The target was a DUF4258 domain-containing protein from Propionibacteriales.

Target sequence: MGPAIYLGLVIADPSVVAKLHEKHTITLEQVREAIQWPAKARTAEETHPEHGWRVVAIGTAACGDTVLATLLPVPTWAGTAADTWVVLTARWVR

Starting nanobody (numbered sequentially along the chain, like the target): QVQLQESGGGLVQAGGSLRLSCAASGNISSNDAMGWYRQAPGKEREFVAGIIVLDFTYYADSVKGRFTISRDNAKNTVYLQMNSLKPEDTAVYYCAVILIGRSSGSGEPAYWGQGTQVTVSS

Predicted structure:
Amino acid sequence: MGPAIYLGLVIADPSVVAKLHEKHTITLEQVREAIQWPAKARTAEETHPEHGWRVVAIGTAACGDTVLATLLPVPTWAGTAADTWVVLTARWVR
Amino acid sequence: QVQLQESGGGLVQAGGSLRLSCAASGNISSNDAMGWYRQAPGKEREFVAGIIVLDFTYYADSVKGRFTISRDNAKNTVYLQMNSLKPEDTAVYYCAVILIGRSSGSGEPAYWGQGTQVTVSS
């Protein structure tokens, strides 16, 4: 088991936000509710054979439904806060 | 093993534009981050711009609105479009790769290019 993953700040590119809304009817705020601290998301590391290392997180949004998200850590560039993660994709489970 | 080759540097008048390219070869994943750093004489190397995947970009405050980073994963190439150049942009510009992985917490580049000189005259 690797070190604990801390989802301190969850962000997404505007194009990803649009796709989440259009394809999955999910907002970035709902993803944050489910997986961004202080939410108690469960996380796992995985290595995709084509795309490389990433994190999968599962948590519950305020509406009571479950979110599954895939994330990458953001390097600490130009004052980017530590423990910042970018959403690659997210969806409702069930 | 990753090798990085910068190109596109040169001499330009203040207010002008340059486009830097960085061709990457070797074992890079689409999830690995790429970026540009610069170092002026007598100064520390500083972050300029970074990109994760195709769309997620970050910029130093000094270049926001003037510089644009982009990435073409099909060619394993990252670009830096530099507009409205100022004499203070004069530096050697380095391309870098940050390997994204569970054991790396620092966000420091793992690989560097040799650098390309950008000189902006007033």

All structures and binding effects described here came from computation, not measurement.

The first mutant changed Ile98 to Leu and Gly107 to Ile, both in CDR3, and was predicted to bind worse than the starting design. Ile98 had rested against the target's Trp77, and Gly107 had grazed Pro75. The mutant could not be placed on the target with confidence, so neither edit could be singled out.

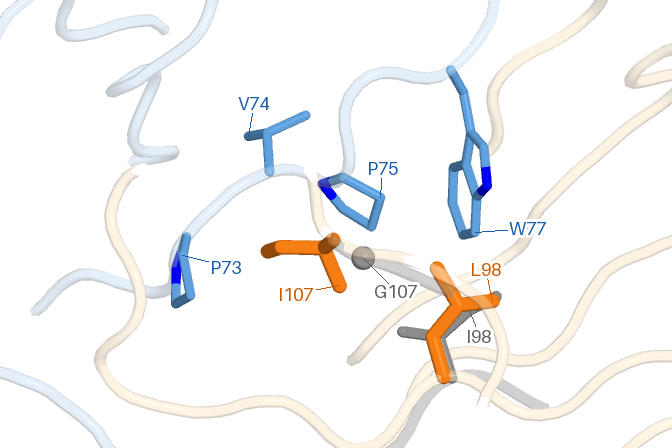
Ile98 to Leu and Gly107 to Ile near the target's Pro75 and Trp77, with old side chains gray, new ones orange and target residues blue. Throughout, dashed lines are the polar contacts of just the one model drawn; the description keeps to bonds found in a majority of the models.

With Ile52 changed to Arg in CDR2, predicted performance fell below that of the starting design. The isoleucine had lain against Val74, Pro75 and Trp77 in a target loop, and the arginine form had no reliable pose. A long, charged side chain probably suited that nonpolar surface poorly.

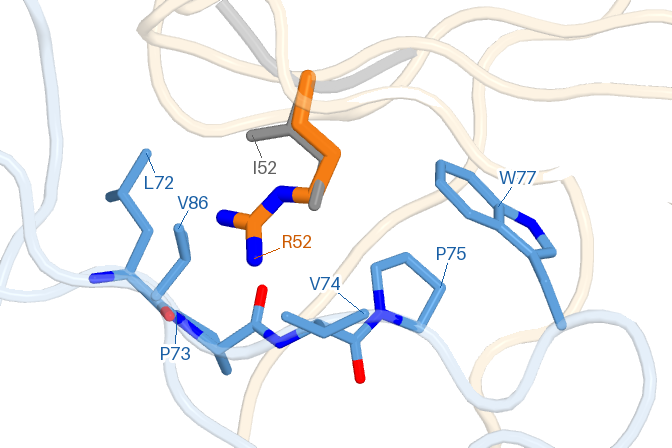
Ile52 to Arg, laid onto the earlier pose, beside the target's Val74, Pro75 and Trp77.

The mutant combining Asn31 to Met in CDR1 with Ile51 to Thr in CDR2 looked like a worse binder in the prediction. Asn31 had hydrogen-bonded to the backbone of the target's His51 and touched Leu72, while the binder's Ile51 only brushed Trp77. No dependable complex emerged. Methionine lacks asparagine's hydrogen-bonding amide, which may have contributed.

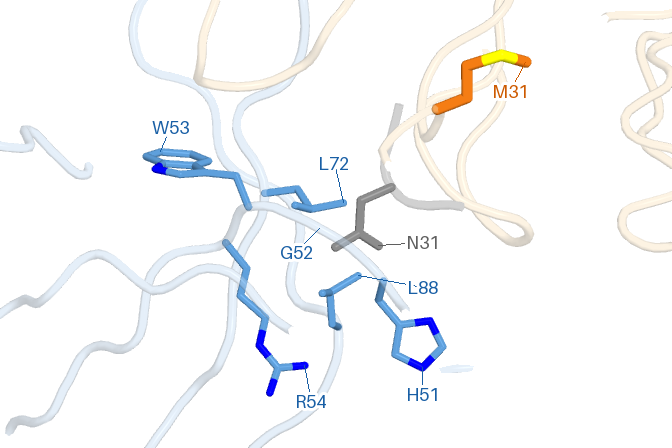
Asn31 to Met, laid onto the earlier pose, near the target's His51 and Leu72.

Changing Phe56 to Ile, Ile98 to Leu and Gly101 to Asp was expected to strengthen the complex greatly, and this became the best design so far. In CDR2, Phe56 had covered the target's Ile11, Ala12, Asp13 and Val86, whereas isoleucine just reached Asp13 and Val86. Leu98 leaned on Pro75 instead of Trp77, and Asp101 in CDR3 skimmed Trp53 and Pro73. The binder's Ser29 also gained a hydrogen bond to the His51 backbone. These contacts did not readily explain so large a gain.

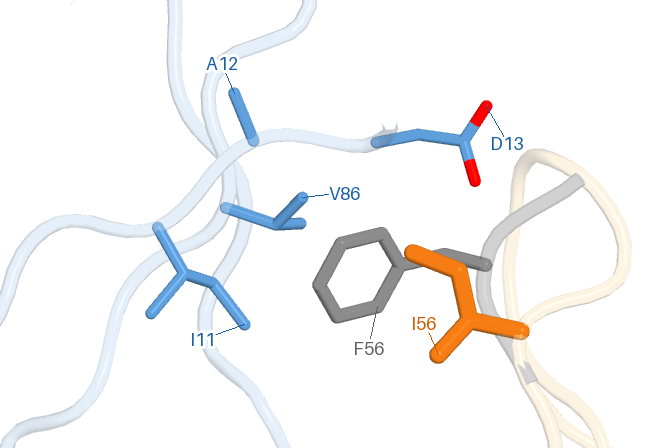
Phe56 to Ile beside the target's Ile11, Ala12, Asp13 and Val86.

Following Gly50 to Met, Leu54 to Asn and Gly107 to Glu, the target was predicted to be bound far worse than by the best design so far. Both glycines had sat at the edge of the target's Trp77, and Leu54 in CDR2 had met Val16 on a target helix. The pose became uncertain, perhaps from crowding near the tryptophan or from losing the leucine's nonpolar contact.

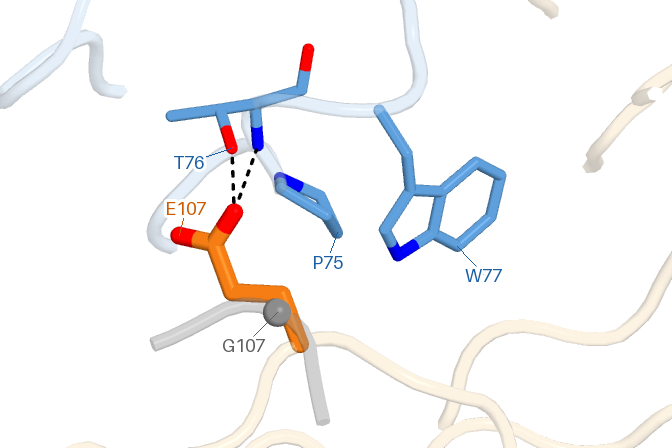
Gly107 to Glu near the target's Pro75, Thr76 and Trp77.

Gly50 to Ser alone performed worse in the model than the best design so far. Serine pressed on the target's Trp77, which glycine had hardly reached. However, the framework's Tyr37 lost its hydrogen bond to that tryptophan, and the binder's Ile52 left Pro75. Even a small side chain here seemed to disturb how the target loop was seated.

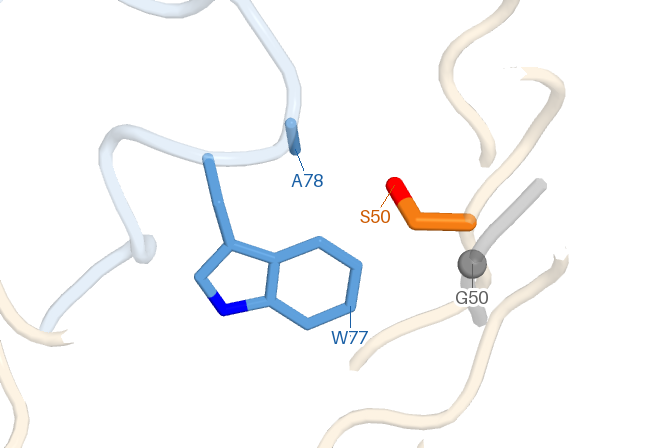
Gly50 to Ser next to the target's Trp77 and Ala78.

The mutant with Ile52 to Asp, Arg102 to Leu and Ser106 to Phe came out as a far worse predicted binder. In CDR3, Arg102 had formed a salt bridge with the target's Glu45, and Ser106 had grazed Thr76. There was no trustworthy pose to inspect, but a charge had again replaced Ile52 against the nonpolar loop, a plausible contributor.

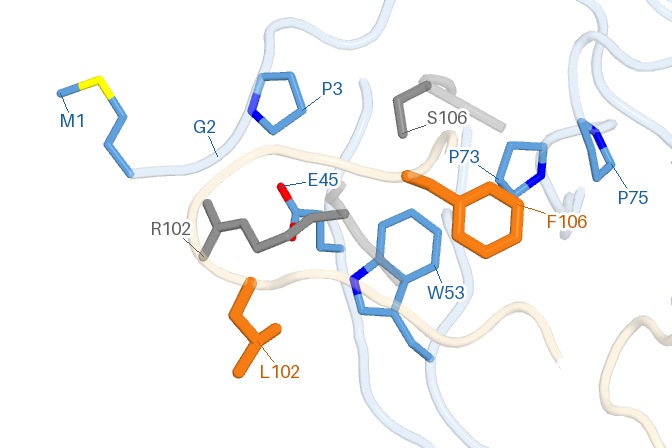
Arg102 to Leu and Ser106 to Phe, laid onto the earlier pose, near the target's Glu45, Trp53, Pro73 and Pro75.

Ser29 to Asp, Ser104 to Thr and Ser106 to Val were together expected to weaken the complex severely. Ser29 in CDR1 had hydrogen-bonded to the backbone of the target's His51, while the two CDR3 serines lightly touched Pro73 and Thr76. With no credible placement of the mutant, the cause remained unclear.

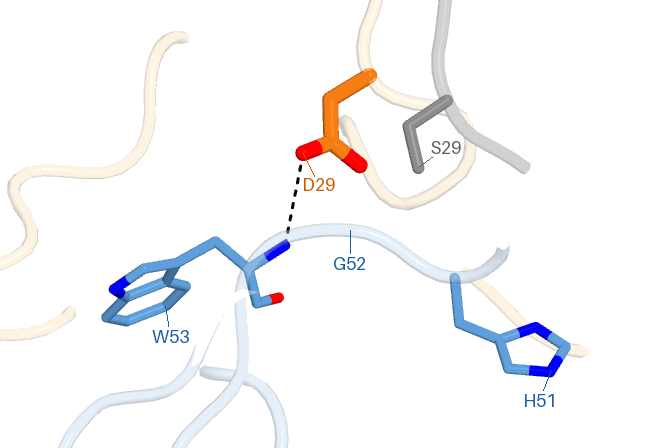
Ser29 to Asp near the target's His51, Gly52 and Trp53.

After Val53 to Thr, Leu54 to Lys and Ile100 to His, predicted binding was weaker than for the best design so far. Threonine traded valine's contacts with the target's Leu72 and Leu88 for a hydrogen bond to Asp13. Lysine left Val16, and histidine only skimmed Trp53, where Ile100 had fitted against both Trp53 and Pro73. The binder's Asp55 also came close to the like-charged Asp13. The new hydrogen bond apparently could not repay the lost hydrophobic packing.

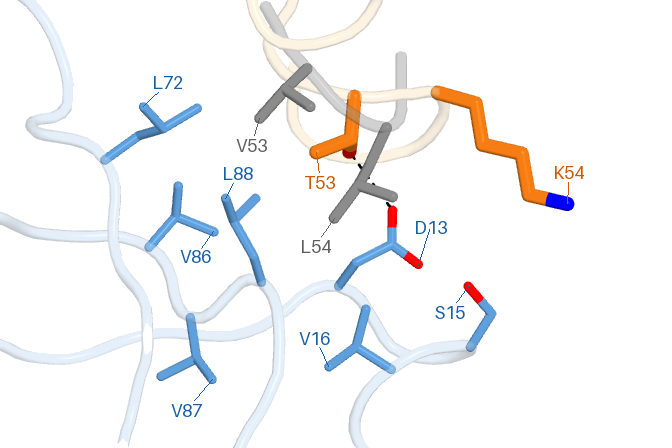
Val53 to Thr and Leu54 to Lys near the target's Asp13, Val16, Leu72 and Leu88.

The form carrying Ser29 to Lys and Leu54 to Phe performed better in the prediction and became the best design so far. Lys29 hydrogen-bonded to the target's backbone at Pro49 instead of His51 and lay along His51 and Gly52. Phe54 kept leucine's contact with Val16 and extended to Asp13 and Leu88. The larger ring plausibly filled this patch more fully, though the edits arrived together.

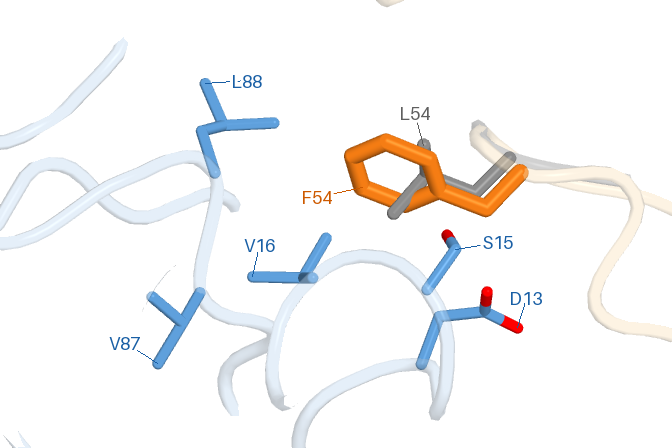
Leu54 to Phe beside the target's Asp13, Val16 and Leu88.

The mutant that returned Leu98 to Ile and changed Arg102 to Ser looked like a better binder in the model, and both edits were kept. Ile98 stayed on the target's Trp77 and released Pro75, which the binder's Ile100 took up. Ser102 still touched Trp53 but gave up the salt bridge to Glu45. That ion pair was evidently dispensable, perhaps because exposed charges are already well solvated by water.

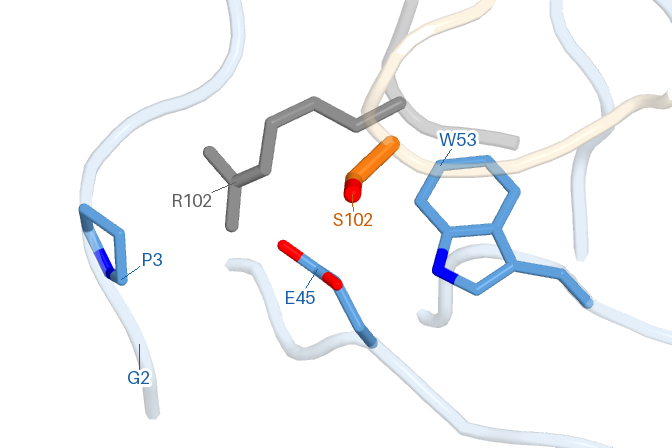
Arg102 to Ser near the target's Glu45 and Trp53.

Asp101 to Ser was expected to leave the complex about as strong as before, and it was not carried forward. Both side chains merely brushed the target's Trp53, suggesting that the charge here mattered little.

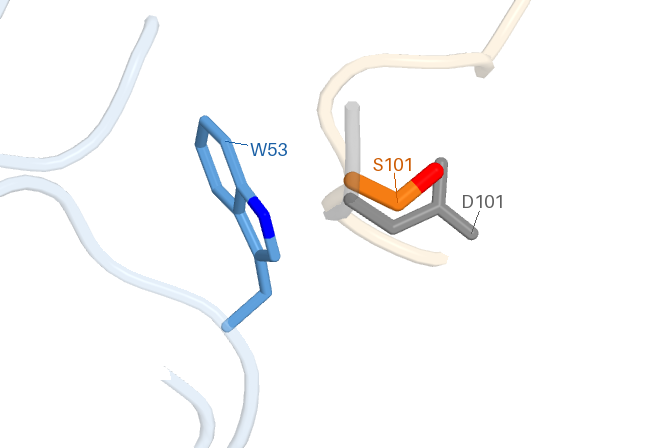
Asp101 to Ser beside the target's Trp53.

Following Ala33 to Tyr and Ile98 to Thr, the target was predicted to be held far less well than by the best design so far. Both original residues had rested on the target's Trp77. Tyr33 in CDR1 added contacts with Pro73 and Pro75 and a hydrogen bond to the Pro73 backbone, while Thr98 hydrogen-bonded to Trp77. Meanwhile, the binder's Tyr37 lost its bond to Trp77, and Ile100 left Pro75. The new interactions seemed to displace a better arrangement.

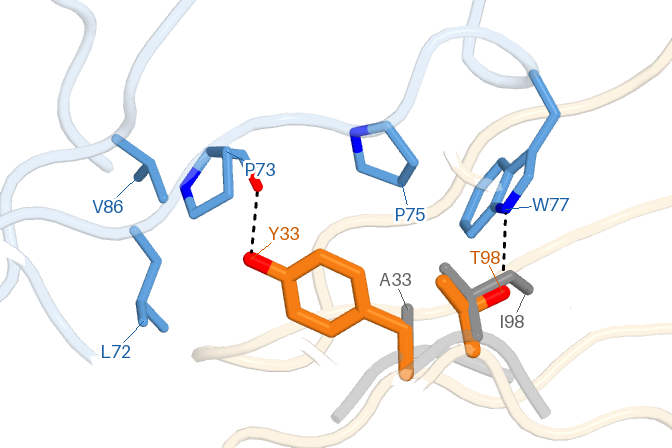
Ala33 to Tyr and Ile98 to Thr around the target's Pro73, Pro75 and Trp77.

With Asn31 to Asp and Ile52 to Arg, computed performance fell far below that of the best design so far. Asn31 had bonded to the target backbone at His51 and Trp53, and Ile52 had covered Pro75 and Trp77. No convincing pose remained. Arginine had already been unfavorable alone, and aspartate could have added to the cost, since its side chain cannot donate a hydrogen bond.

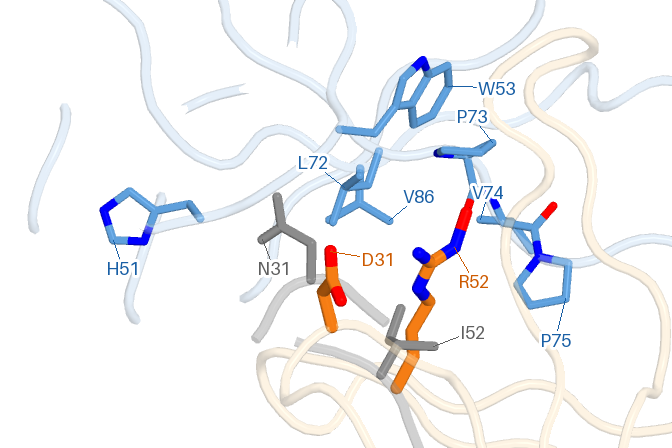
Asn31 to Asp and Ile52 to Arg near the target's His51, Trp53, Val74 and Pro75.

The mutant with Phe54 to Lys, Tyr58 to Glu and Ser106 to Asn was modelled as a worse binder. Lys54 made no lasting contact where the ring had covered the target's Asp13, Val16 and Leu88. Glu58 in CDR2 kept Trp77 but exchanged Val74 for Gly79, and the Tyr37 hydrogen bond disappeared. Asn106 preserved a backbone hydrogen bond to Thr76, so replacing the two aromatic rings with charges was the likelier cause.

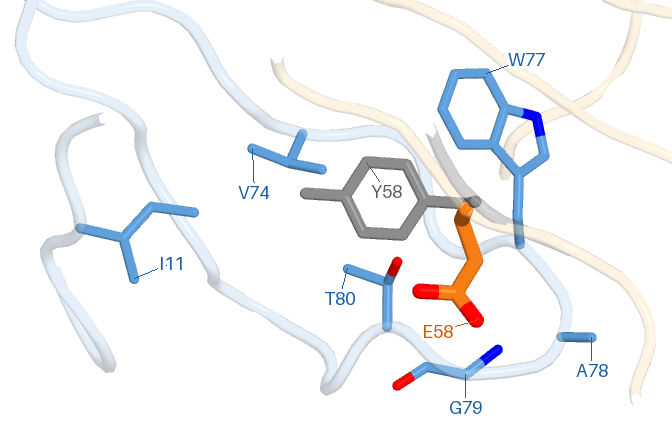
Tyr58 to Glu near the target's Val74, Trp77 and Gly79.

Tyr58 to Phe, Ile98 to Phe and Asp101 to Asn were expected to weaken the complex. Phe58 retained the contacts with the target's Val74 and Trp77, and Asn101 stayed marginal. Phe98 reached Pro75 as well as Trp77, but the binder's Ile52 and Ile100 both lost Pro75. The bulky ring may have pushed its neighbors aside.

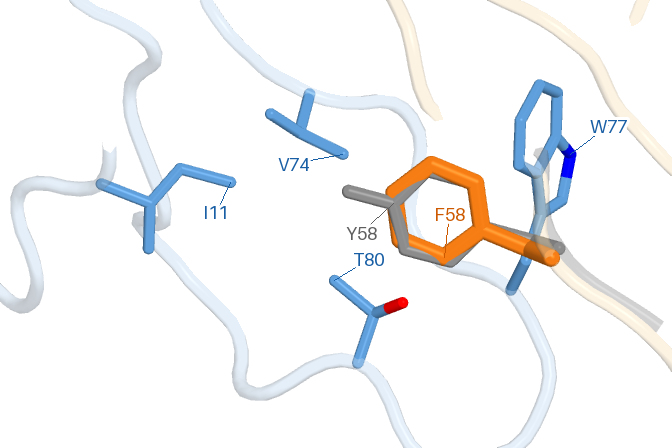
Tyr58 to Phe beside the target's Val74, Trp77 and Thr80.

Once Lys29 was returned to Ser, the target was predicted to be bound better, making this the best design so far. Serine had no persistent contact where lysine had engaged the target's Pro49, His51 and Gly52, and the binder's Ser30 and Asn31 loosened their hold on His51. In exchange, Ala33 gained Pro75, Ile52 gained Val74 and Ile100 gained Trp53. The nanobody seemed to settle more closely onto the hydrophobic surface. The result also pointed to Phe54 as the useful half of the earlier pair.

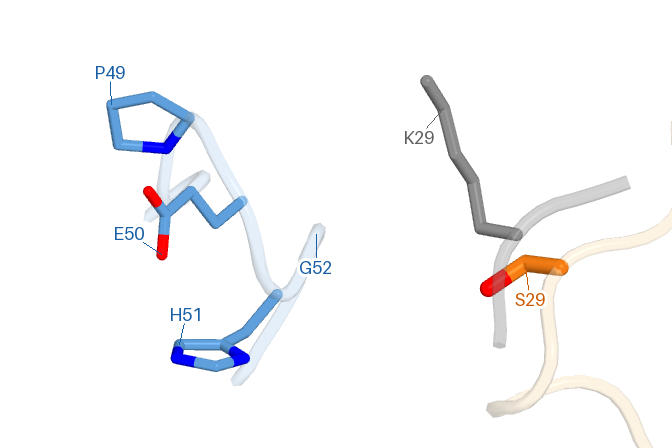
Lys29 to Ser near the target's Pro49, His51 and Gly52.

The Phe54 to Tyr form performed on a par with the best design so far in the prediction, and phenylalanine was retained. Tyrosine kept the target's Asp13, Val16 and Leu88, though not Val86. The ring appeared to do the work, with no evident benefit from the hydroxyl.

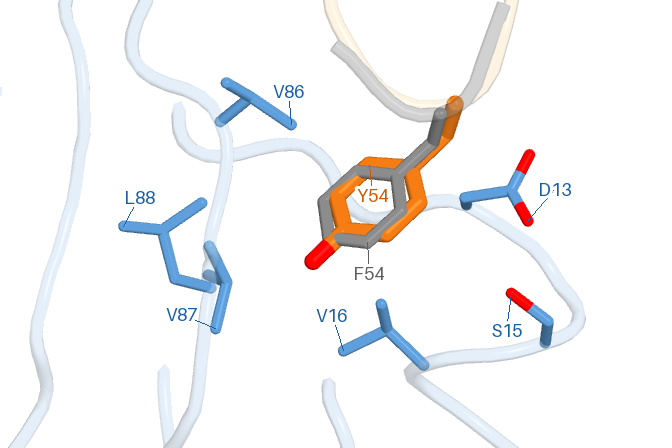
Phe54 to Tyr beside the target's Asp13, Val16, Val86 and Leu88.

The mutant with Phe54 to Arg and Ile100 to Trp looked like a far worse binder in the model. Ile100 had nestled among the target's Trp53, Leu72, Pro73 and Pro75, and the mutant had no well-defined pose. Tryptophan may have been too large for that site, while arginine put a charge where a ring had covered mostly nonpolar residues.

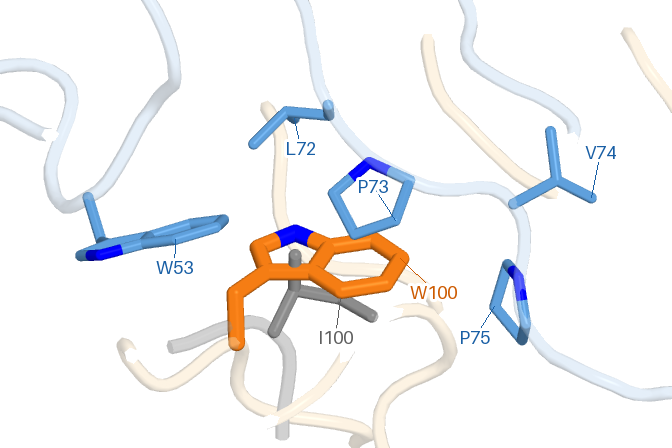
Ile100 to Trp among the target's Trp53, Leu72, Pro73 and Pro75.

The best design overall was the one obtained by restoring Ser29. It differed from the start by Leu54 to Phe, Phe56 to Ile, Gly101 to Asp and Arg102 to Ser. It was predicted to bind far better, with a confidently modelled interface.

Final sequence: QVQLQESGGGLVQAGGSLRLSCAASGNISSNDAMGWYRQAPGKEREFVAGIIVFDITYYADSVKGRFTISRDNAKNTVYLQMNSLKPEDTAVYYCAVILIDSSSGSGEPAYWGQGTQVTVSS

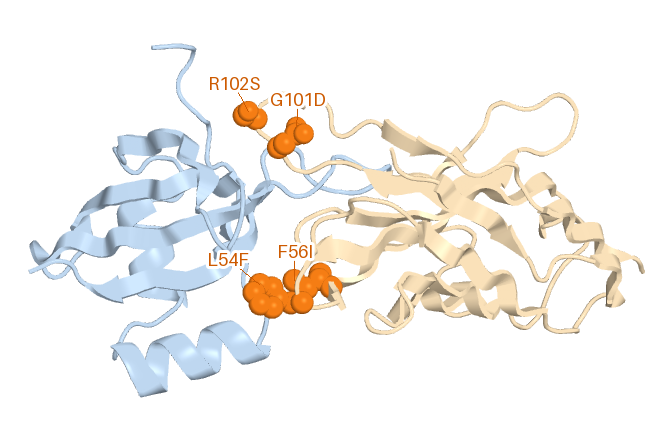
The final complex, with the target pale blue, the binder pale orange and side chains that differ from the start as orange spheres.

The predictions favored a largely hydrophobic grip on the target's loop from Pro73 to Trp77. Around Trp77, the preferred binder had small residues at Ala33 and Gly50, aliphatic ones at Ile52 and Ile98, aromatic ones at Phe47 and Tyr58, and a hydrogen bond from Tyr37. Ile100 fitted between the target's Trp53 and the two prolines, while Val53 covered Leu72. Phe or Tyr at binder position 54 suited the patch around Val16 and Leu88, with Ile56 alongside at Asp13. Asn31 supplied a polar anchor to the target's His51 backbone, position 101 accepted Asp or Ser, and no salt bridge to Glu45 was needed.

The predictions disfavored a charge at binder position 52, a serine at 50 and a lysine at 29. Charges at 54 or 58 and bulky rings at 33, 98 or 100 also accompanied weaker predicted binding, though only in combination with other edits. Added contacts generally did not pay when they disturbed the fit around the target's Pro75 and Trp77.